Redesigning an antibody Fv against chorismate mutase

The target is chorismate mutase from Methanomassiliicoccales, possibly a single domain of it: MDLETLREEIRKKDSMIIELIAERTALAEEIAKVKIETNEPLRDLEVEKKVITRYIDEGVSKGLSADTMKTVASALITEAVESESRLMNEDSGNLPAIGNADRQHLADDDK

The starting Fv is: VH: QVQLQESGPGLVKPSQTLSLTCTVSGYSSFSFAQHNWIRQHPGKGLEWIGYIADRRQTKYNPSLKSRVTISRDTSKNQFSLKLSSVTAADTAVYYCARDFIFTWYWGQGTLVTVSS VL: DVVMTQSPLSLPVTLGQPASISCRSSQSIQDDDGNDFYEWFQQRPGQSPRLLIYGAKYRDSGVPDRFSGSGSGTDFTLKISRVEAEDVGVYYCYQEGLSPFTFGQGTKLEIK

Folding the sequences together gives this model.
């Protein structure tokens, strides 16, 4: 198999990965909507530690580096968290003007 | 890169409230971490005080829970510790530490002495 | 509370030789999925703690491969295959499997 064919195969894999990331993010948003309706907390960082550990364990079993899998999983979790924050009009940064929500909502948000 | 800096008084009188602030810089995602307070007593090891996490969820060491409050100000990228009714036993180096899914950053630590 | 007991508390080591630090928890911290949320921190003289190992066995980014962690349930070990001068400091085990989260007493590593 020549170099151009291998490069084409990588581009196909990249497209599949991007599509799966988008689908995963959409599912995280659907989960967030359900949690809002049932008045459940949106995030549980202790649960996210279990998710990242699964990525690392599975990746290492396939010969991938633990550091790489941790980085990939962290990015996916961050994308999902940021997408969920946009649904809540929640600002994830230190900006004084918070997204589409007014500033008092962020300052007085739930416990 | 992420940096944490503790600030507050280094000397507190017995029975008063110890109050410290941690300022987090170098990241856009302040809300997405466990923001811990951890202290180190003179000549002893480390003690976890508690954390504040996303949506102001808190978890406290039960040994301190009646005296401790951890809060945050997202607009300033700050989180704070208040420990009431202090005694000499609360003399320690106080660290703030950010933990985002096993990625840890620590402040430099600040010595707080409880003395008359 | 989960009590974390480290051994030894003082560890003099000849430069270039291996070192081993044990930590035992008073009860298993393993979750239903078999995870041991157990960390090793290094505190060099005059510095803040630094993460070395997370999840009992994975090195943090930038930690030299001479550091390794192992164990499960109640018995955990940090190994340094060849001690270097920069490894001087205090090593703490830490568990976050059960609240309150707790540290071991610390092990002071020194070069003989």
């Amino acid at each position: 198999m020549d170099l151009e064919t291998l490069r084409e195969e990588i581009r196909k894999k990249d497209s599949m990965i991007i599509e799966l990331i988008a689908e995963r993010t959409a599912l995280a948003e659907e989960i967030a909507k359900v949690k809002i309706e049932t008045n459940e907390p949106l995030r549980d960082l202790e649960v996210e530690k279990k998710v990242i550990t699964r990525y690392i364990d599975e990746g290492v079993s396939k010969g991938l580096s633990a550091d790489t899998m941790k980085t990939v999983a962290s990015a996916l979790i961050t994308e999902a968290v940021e997408s969920e924050s946009r649904l809540m009009n929640e600002d994830s940064g230190n900006l004084p003007a918070i997204g589409n929500a007014d500033r008092q909502h962020l300052a007085d948000d739930d416990k | 890169q992420v940096q944490l800096q503790e600030s507050g008084p280094g000397l507190v009188k017995p029975s008063q409230t110890l109050s410290l602030t941690c300022t987090v810089s170098g990241y856009s995602s302040f809300s997405f971490a466990q923001h811990n307070w951890i202290r180190q007593h003179p000549g002893k090891g480390l003690e976890w005080i508690g954390y504040i996490a996303d949506r102001r969820q808190t978890k406290y060491n039960p040994s301190l829970k009646s005296r401790v409050t951890i809060s945050r100000d997202t607009s300033k990228n700050q989180f704070s510790l208040k420990l009431s009714s202090v005694t000499a036993a609360d003399t320690a180096v106080y660290y703030c530490a950010r933990d985002f899914i096993f990625t840890w950053y620590w402040g430099q630590g600040t010595l707080v002495t409880v003395s008359s | 509370d989960v009590v974390m007991t480290q051994s030894p508390l003082s560890l003099p080591v000849t430069l270039g030789q291996p070192a081993s630090i044990s930590c035992r928890s008073s009860q298993s911290i393993q979750d239903d999925d078999g995870n041991d949320f157990y960390e090793w921190f290094q505190q060099r003289p005059g510095q803040s703690p630094r993460l070395l190992i997370y999840g009992a066995k994975y090195r943090d980014s930038g930690v030299p491969d001479r550091f390794s962690g192992s164990g499960s349930g109640t018995d955990f070990t940090l190994k340094i295959s060849r001690v270097e001068a920069e490894d001087v400091g205090v090593y703490y085990c830490y568990q976050e499997g059960l609240s309150p989260f707790t540290f071991g007493q610390g092990t002071k590593l020194e070069i003989k």

Numbering runs sequentially along each chain. Binder residues carry VH or VL, and all others belong to the target. However plausible they look, the structures and binding effects described here are computed, not measured.

The Fv sits on a mostly helical surface. In CDR-H3, VH I101 and F102 lie against target K49 and I52, while VH F32 covers V81 and E82. Salt bridges join VH D99 and VL E96 to K49, VL D31 to K50, VL D60 to K70, VH K59 to E46 and VH R55 to E90. This design is the first baseline.

Step 1, VH T58->I, is predicted to strengthen binding. Neither side chain holds a steady contact with the target, so the effect is probably indirect. The pose shifts: VH F32 trades target E82 for L45, VH I101 reaches E48, and VH Q57 hydrogen-bonds to the R43 backbone. This becomes the baseline.

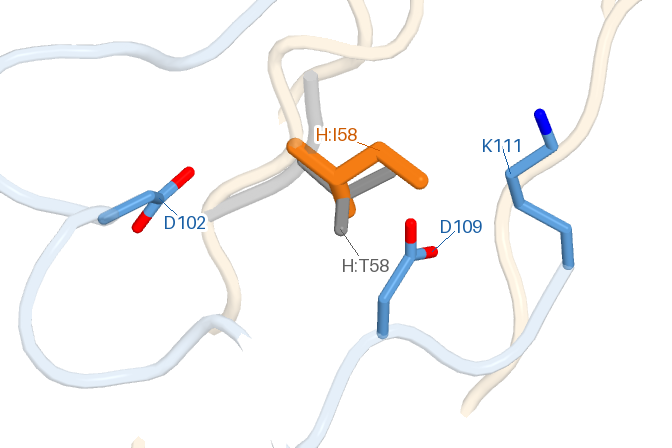
VH T58->I with target D102, D109 and K111, the old binder overlaid on the new pose; old side chains are gray, new ones orange and target residues blue. In every panel, a dashed line is a polar contact in that particular model; only those that persist from model to model count as bonds in the text.

Step 2 combines VL N35->Y + Y54->S + S61->R, and computed binding goes down sharply. VL Y35 settles against target K50 and T53, and VL R61 hydrogen-bonds to T71 and the D67 backbone. However, the small VL S54 gives up the tyrosine's packing on I56 and K70, and the shifted pose costs VH hydrogen bonds to E46 and K49. These losses may outweigh the gains.

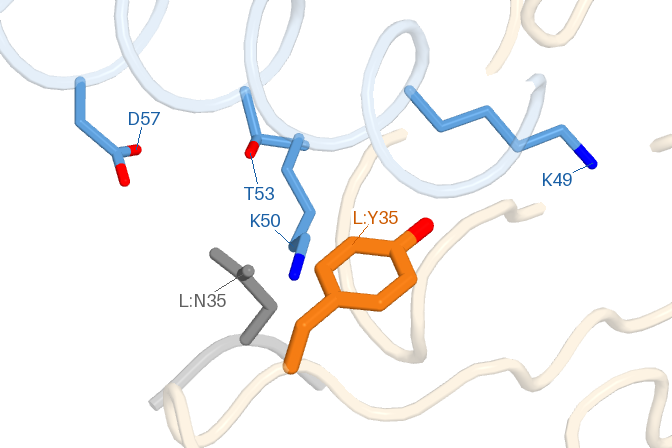
VL N35->Y with target K49, K50, T53 and D57.

In step 3, VH A33->Y + K59->R + F102->I, together with VL S61->V, greatly reduces predicted binding. No reliable pose emerges. The replacements alter both the residue that bridges to target E46 and the ring lying on K49 and I52, but none can be blamed individually.

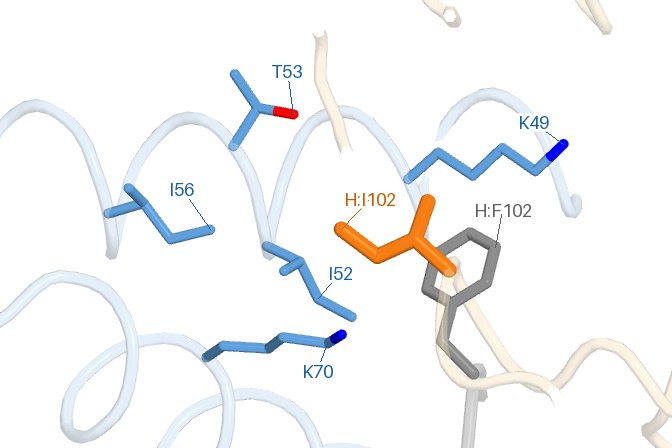
VH F102->I with target K49, I52, T53, I56 and K70.

Step 4, VH Y51->R + R56->G with VL Y54->W, is predicted to weaken binding severely. In the baseline, VH Y51 hydrogen-bonds to target E46 and VL Y54 rests on I56 and K70. Arginine could in principle pair with E46, and tryptophan remains aromatic, but the variant's placement is too uncertain to tell what either does.

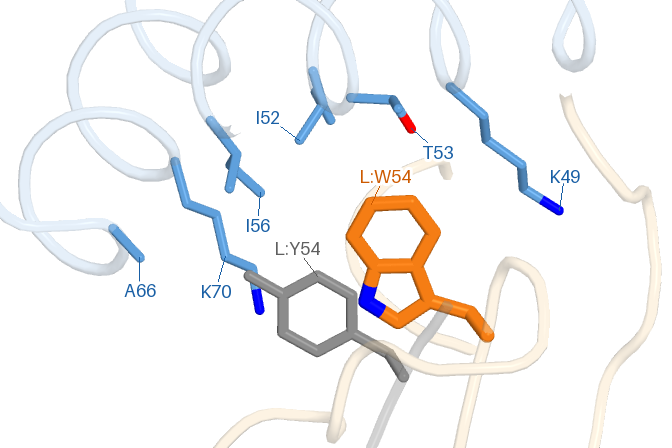
VL Y54->W with target K49, I52, T53, I56, A66 and K70.

With VH Q34->P + K59->H + T103->D and VL E96->D in step 5, computed binding falls steeply. Again the complex has no dependable pose. Every replaced residue had a polar contact: VH Q34 and VL E96 with target K49, VH K59 with E46, and VH T103 with K70. Disturbing them together may be too much.

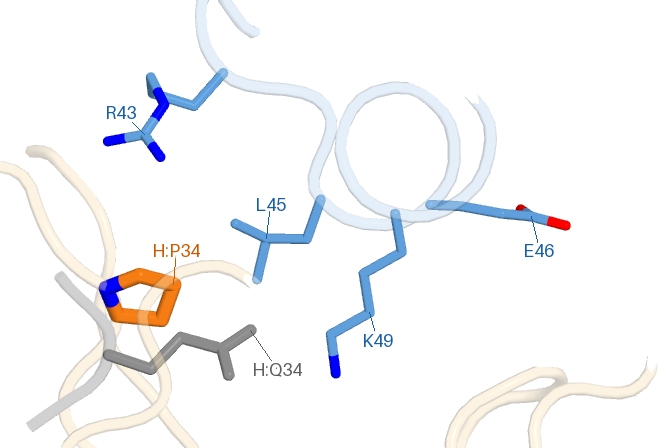
VH Q34->P with target R43, L45, E46 and K49.

Step 6 is VH F100->Y, and predicted binding is reduced. The phenylalanine only grazes target S74 and T78, whereas the tyrosine leans on L45 without gaining a hydrogen bond. The pose moves and neighboring VH I101 loses I77, a hydrophobic contact that may be worth more than the new one.

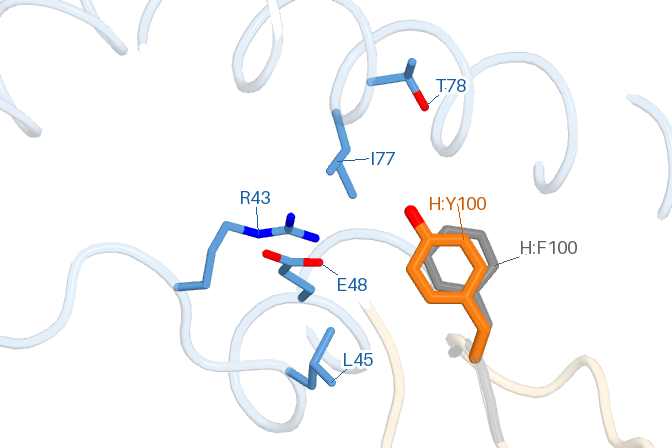
VH F100->Y with target R43, L45, E48, I77 and T78, the old binder overlaid on the new pose.

Step 7, VL D60->E, sends computed binding far down. The aspartate's salt bridge with target K70 dwindles to a marginal contact, while VH F32 loses R43 and VH I101 loses S74. The charge is the same, so the extra methylene probably misplaces the carboxylate.

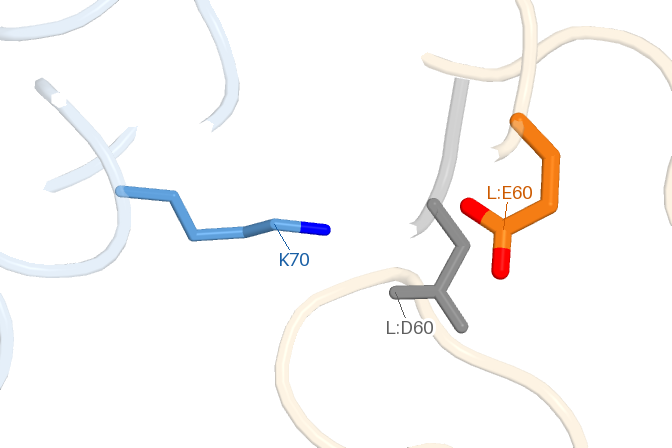
VL D60->E with target K70.

VH F32->L, in step 8, is predicted to weaken binding. The ring spans target R43, L45, I77 and V81, but leucine keeps only V81 as the pose shifts. This largely nonpolar patch seems to need a broad side chain.

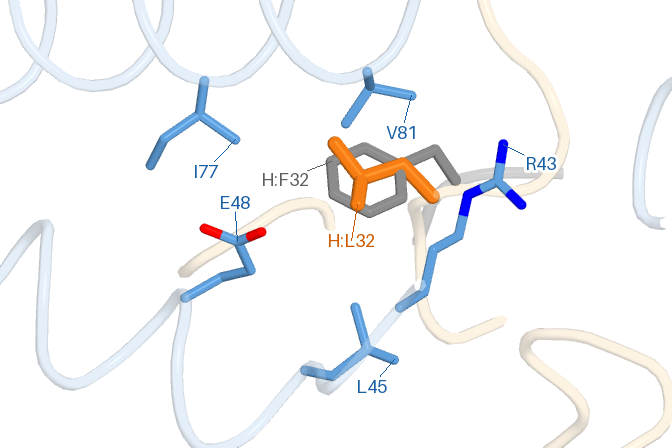
VH F32->L with target R43, L45, E48, I77 and V81.

Step 9 tries VH K59->H, and computed binding goes down. Histidine, shorter and mostly uncharged, does not maintain the salt bridge to target E46. VH Y51 also loses its hydrogen bond to E46, and a new backbone hydrogen bond from VH S31 to R43 apparently does not compensate.

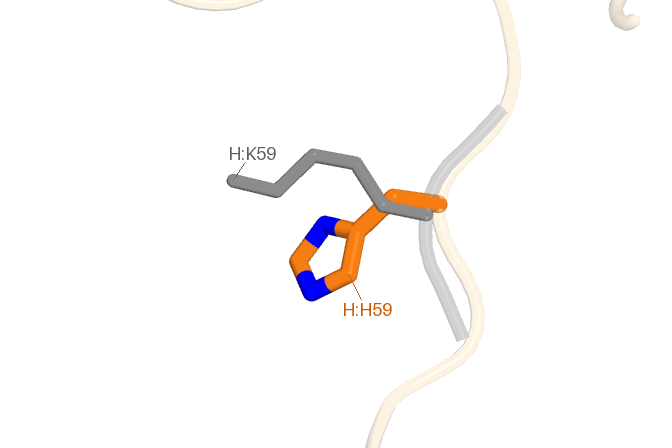
VH K59->H, with the old binder overlaid on the new pose and no target residue near enough to draw.

After VH R55->W in step 10, predicted binding is much reduced. The arginine, which in this baseline lies against target A97, gives way to a ring on L42 and R43. Accommodating that bulk may be what moves the Fv, separating VH Y51 from E46 and VH I101 from I77.

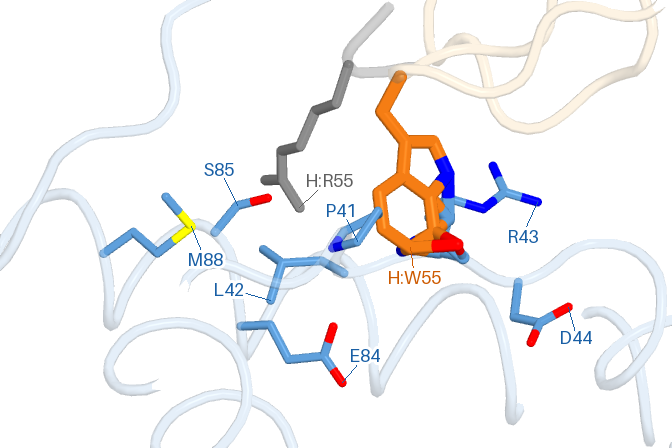
VH R55->W with target P41, L42, R43, D44, E84, S85 and M88.

Step 11, VH F32->L + Q34->P + I101->N, lowers computed binding considerably. VH I101 had reached target E48, K49, I52, S74 and I77, while asparagine retains only I52, as might be expected of a polar group in a nonpolar seat. VH P34 cannot supply the glutamine's hydrogen bond to K49, VH L32 covers less than the ring did, and VH Y51 and K59 both release E46.

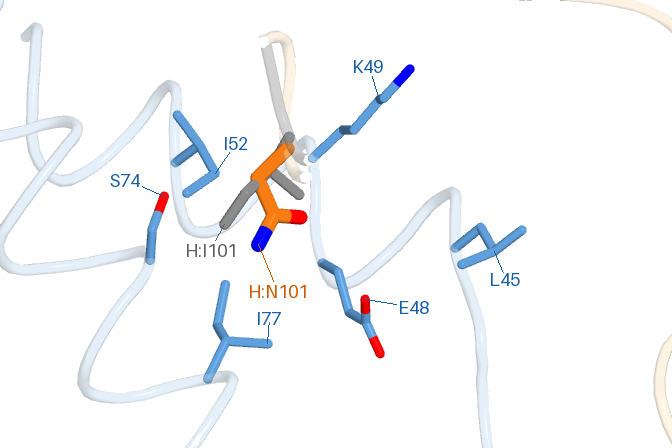
VH I101->N with target L45, E48, K49, I52, S74 and I77.

Step 12 brings VH A53->L + F100->Y + F102->Y with VL E96->D, and predicted binding is improved. VH L53 reaches target R43 and L45, where alanine hardly made contact. VH Y100 now hydrogen-bonds to T78, unlike in step 6, so its role seems to depend on its surroundings. VH Y102 preserves the phenylalanine's contacts, and VL D96 still pairs with K49. In the shifted pose, VH F32 leaves L45, lies along V81, E82 and S85, and makes a backbone hydrogen bond to R43. The credit cannot be divided, and the whole set enters the baseline.

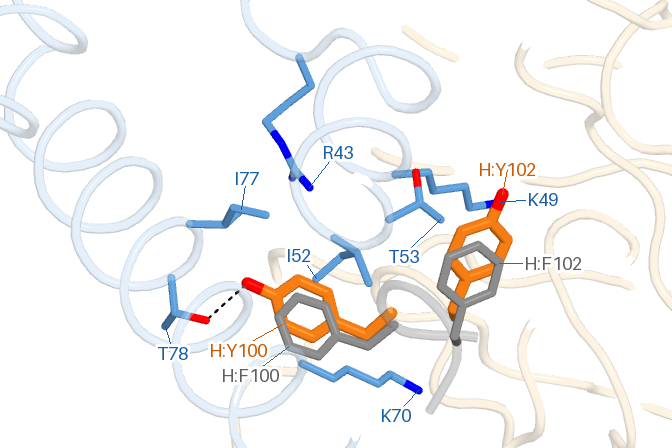
VH F102->Y + F100->Y with target R43, K49, I52, T53, K70, I77 and T78.

Step 13, VH F32->L + Y102->F with VL L98->H + S99->F, is predicted to weaken binding greatly. VH L32 picks up target T78 but abandons E82 and S85, while VH F102 makes the same contacts as tyrosine. Neither new VL residue engages the target, and VL D31 loses its salt bridge to K50. The smaller side chain at VH 32 may contribute, as in step 8.

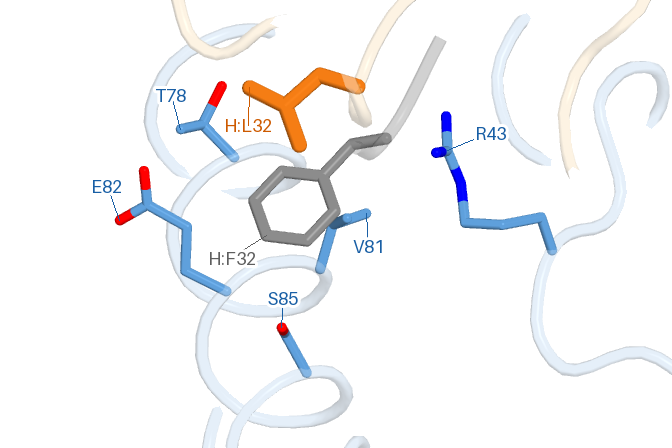
VH F32->L with target R43, T78, V81, E82 and S85.

In step 14, VH I101->L with VL N35->S + F101->Y, computed binding goes up. VH L101 drops target E48 but stays on I52, S74 and I77. VL S35 still touches K50, and VL Y101 has no lasting target contact. VL D31 and D33 now pack against K50, perhaps because serine leaves more room, though no variant tests this alone. All three replacements are carried forward.

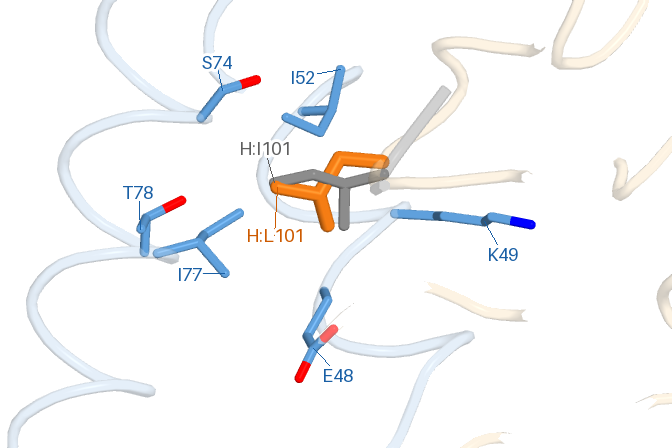
VH I101->L with target E48, K49, I52, S74, I77 and T78.

For step 15, VL D31->F + D33->Y + Y58->K + S61->D, predicted binding is strongly reduced. The aromatic replacements remove the salt bridges from VL D31 and D33 to target K50, although VL D32 steps in. VL K58 forms a salt bridge with D57 in place of the tyrosine's hydrogen bond, but VL D61 puts negative charge beside D67. Overall, the charges appear less well matched.

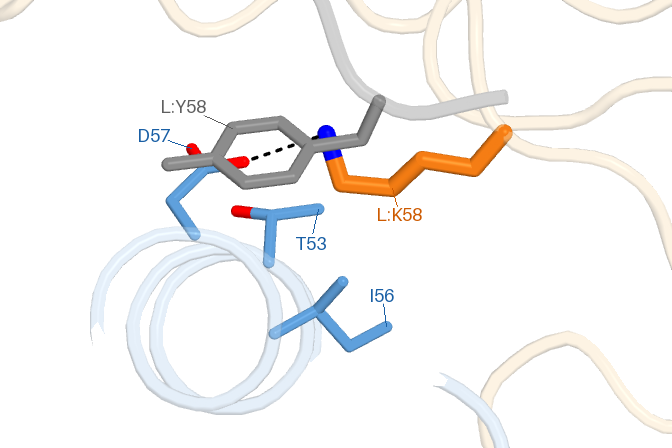
VL Y58->K with target T53, I56 and D57.

Step 16, VL G97->L, leaves predicted binding essentially unchanged. Like glycine, leucine only brushes target E46, so its added bulk finds little to cover. The pose shifts and VL F37 reaches K49, without evident benefit. The baseline keeps glycine.

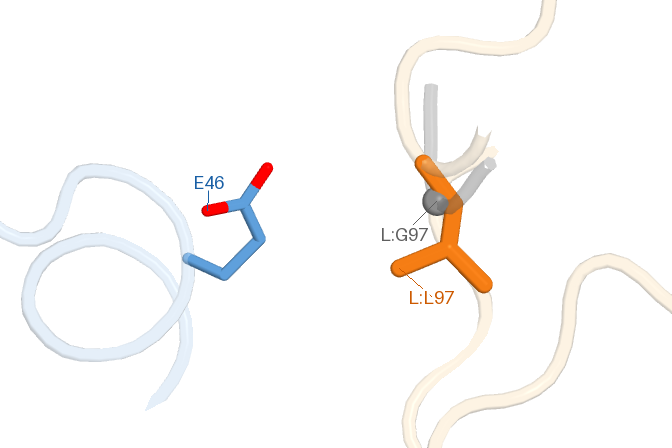
VL G97->L with target E46.

With VL F37->L in step 17, computed binding goes down. Leucine still contacts target E46 and K50 and adds K49. The pose changes, however: VL K57 gains a salt bridge to D57, while VL D33 loses packing on K50 and VL Y58 loses packing on D57. The ring may help hold these neighbors in position.

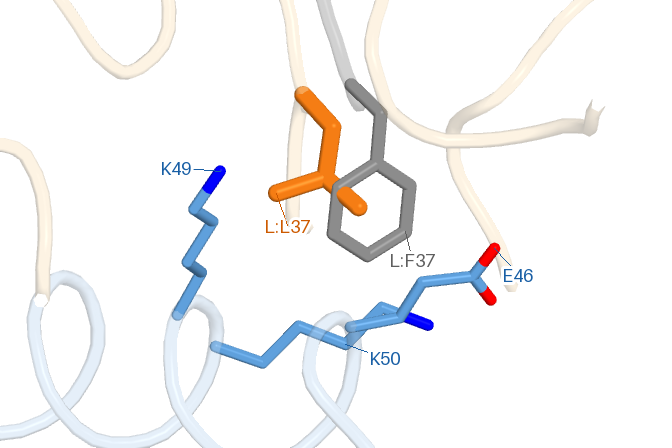
VL F37->L with target E46, K49 and K50.

The best design comes from step 14 and carries VH A53->L + T58->I + F100->Y + I101->L + F102->Y with VL N35->S + E96->D + F101->Y. Its interface is modelled with confidence, and its predicted binding is far stronger than at the start: VH: QVQLQESGPGLVKPSQTLSLTCTVSGYSSFSFAQHNWIRQHPGKGLEWIGYILDRRQIKYNPSLKSRVTISRDTSKNQFSLKLSSVTAADTAVYYCARDYLYTWYWGQGTLVTVSS VL: DVVMTQSPLSLPVTLGQPASISCRSSQSIQDDDGSDFYEWFQQRPGQSPRLLIYGAKYRDSGVPDRFSGSGSGTDFTLKISRVEAEDVGVYYCYQDGLSPYTFGQGTKLEIK

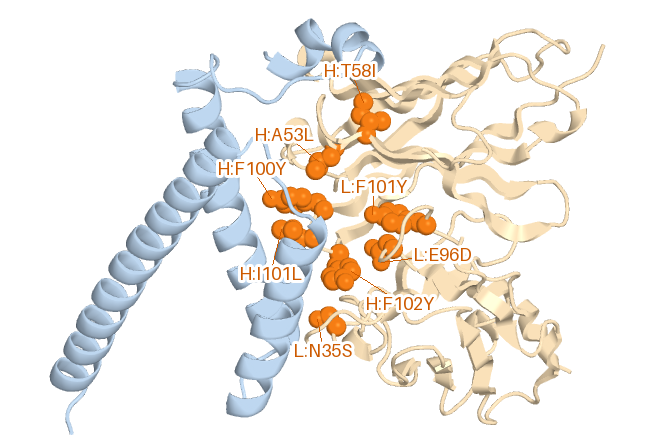
The whole final complex, with the target pale blue, the binder pale orange and side chains that differ from the start as orange spheres.

The predictions favor a binder that covers this target's nonpolar patches and meets its lysines with well-placed acids. Coverage comes from an aromatic ring at VH 32 over target V81, leucine or isoleucine at VH 101 against I52 and I77, and phenylalanine or tyrosine at VH 102 on K49 and I52. In the best design, VH L53 also covers R43 and L45, VH Y100 hydrogen-bonds to T78, VL Y54 and Y58 lie on I56, and VL F37 lies on E46 and K50. The acids are VH D99 and VL D96 for K49, VL D31 and D33 for K50, and specifically aspartate at VL 60 for K70.

The predictions disfavor shrinking VH F32 or VL F37 to leucine, lengthening VL D60, and placing histidine at VH 59 or tryptophan at VH 55. With less certainty, because these came in combinations, they also argue against a polar residue at VH 101, proline at VH 34, replacing VL Y54 and removing the acids around target K50. A new contact seems to help only when the resulting pose keeps the rest of the interface engaged.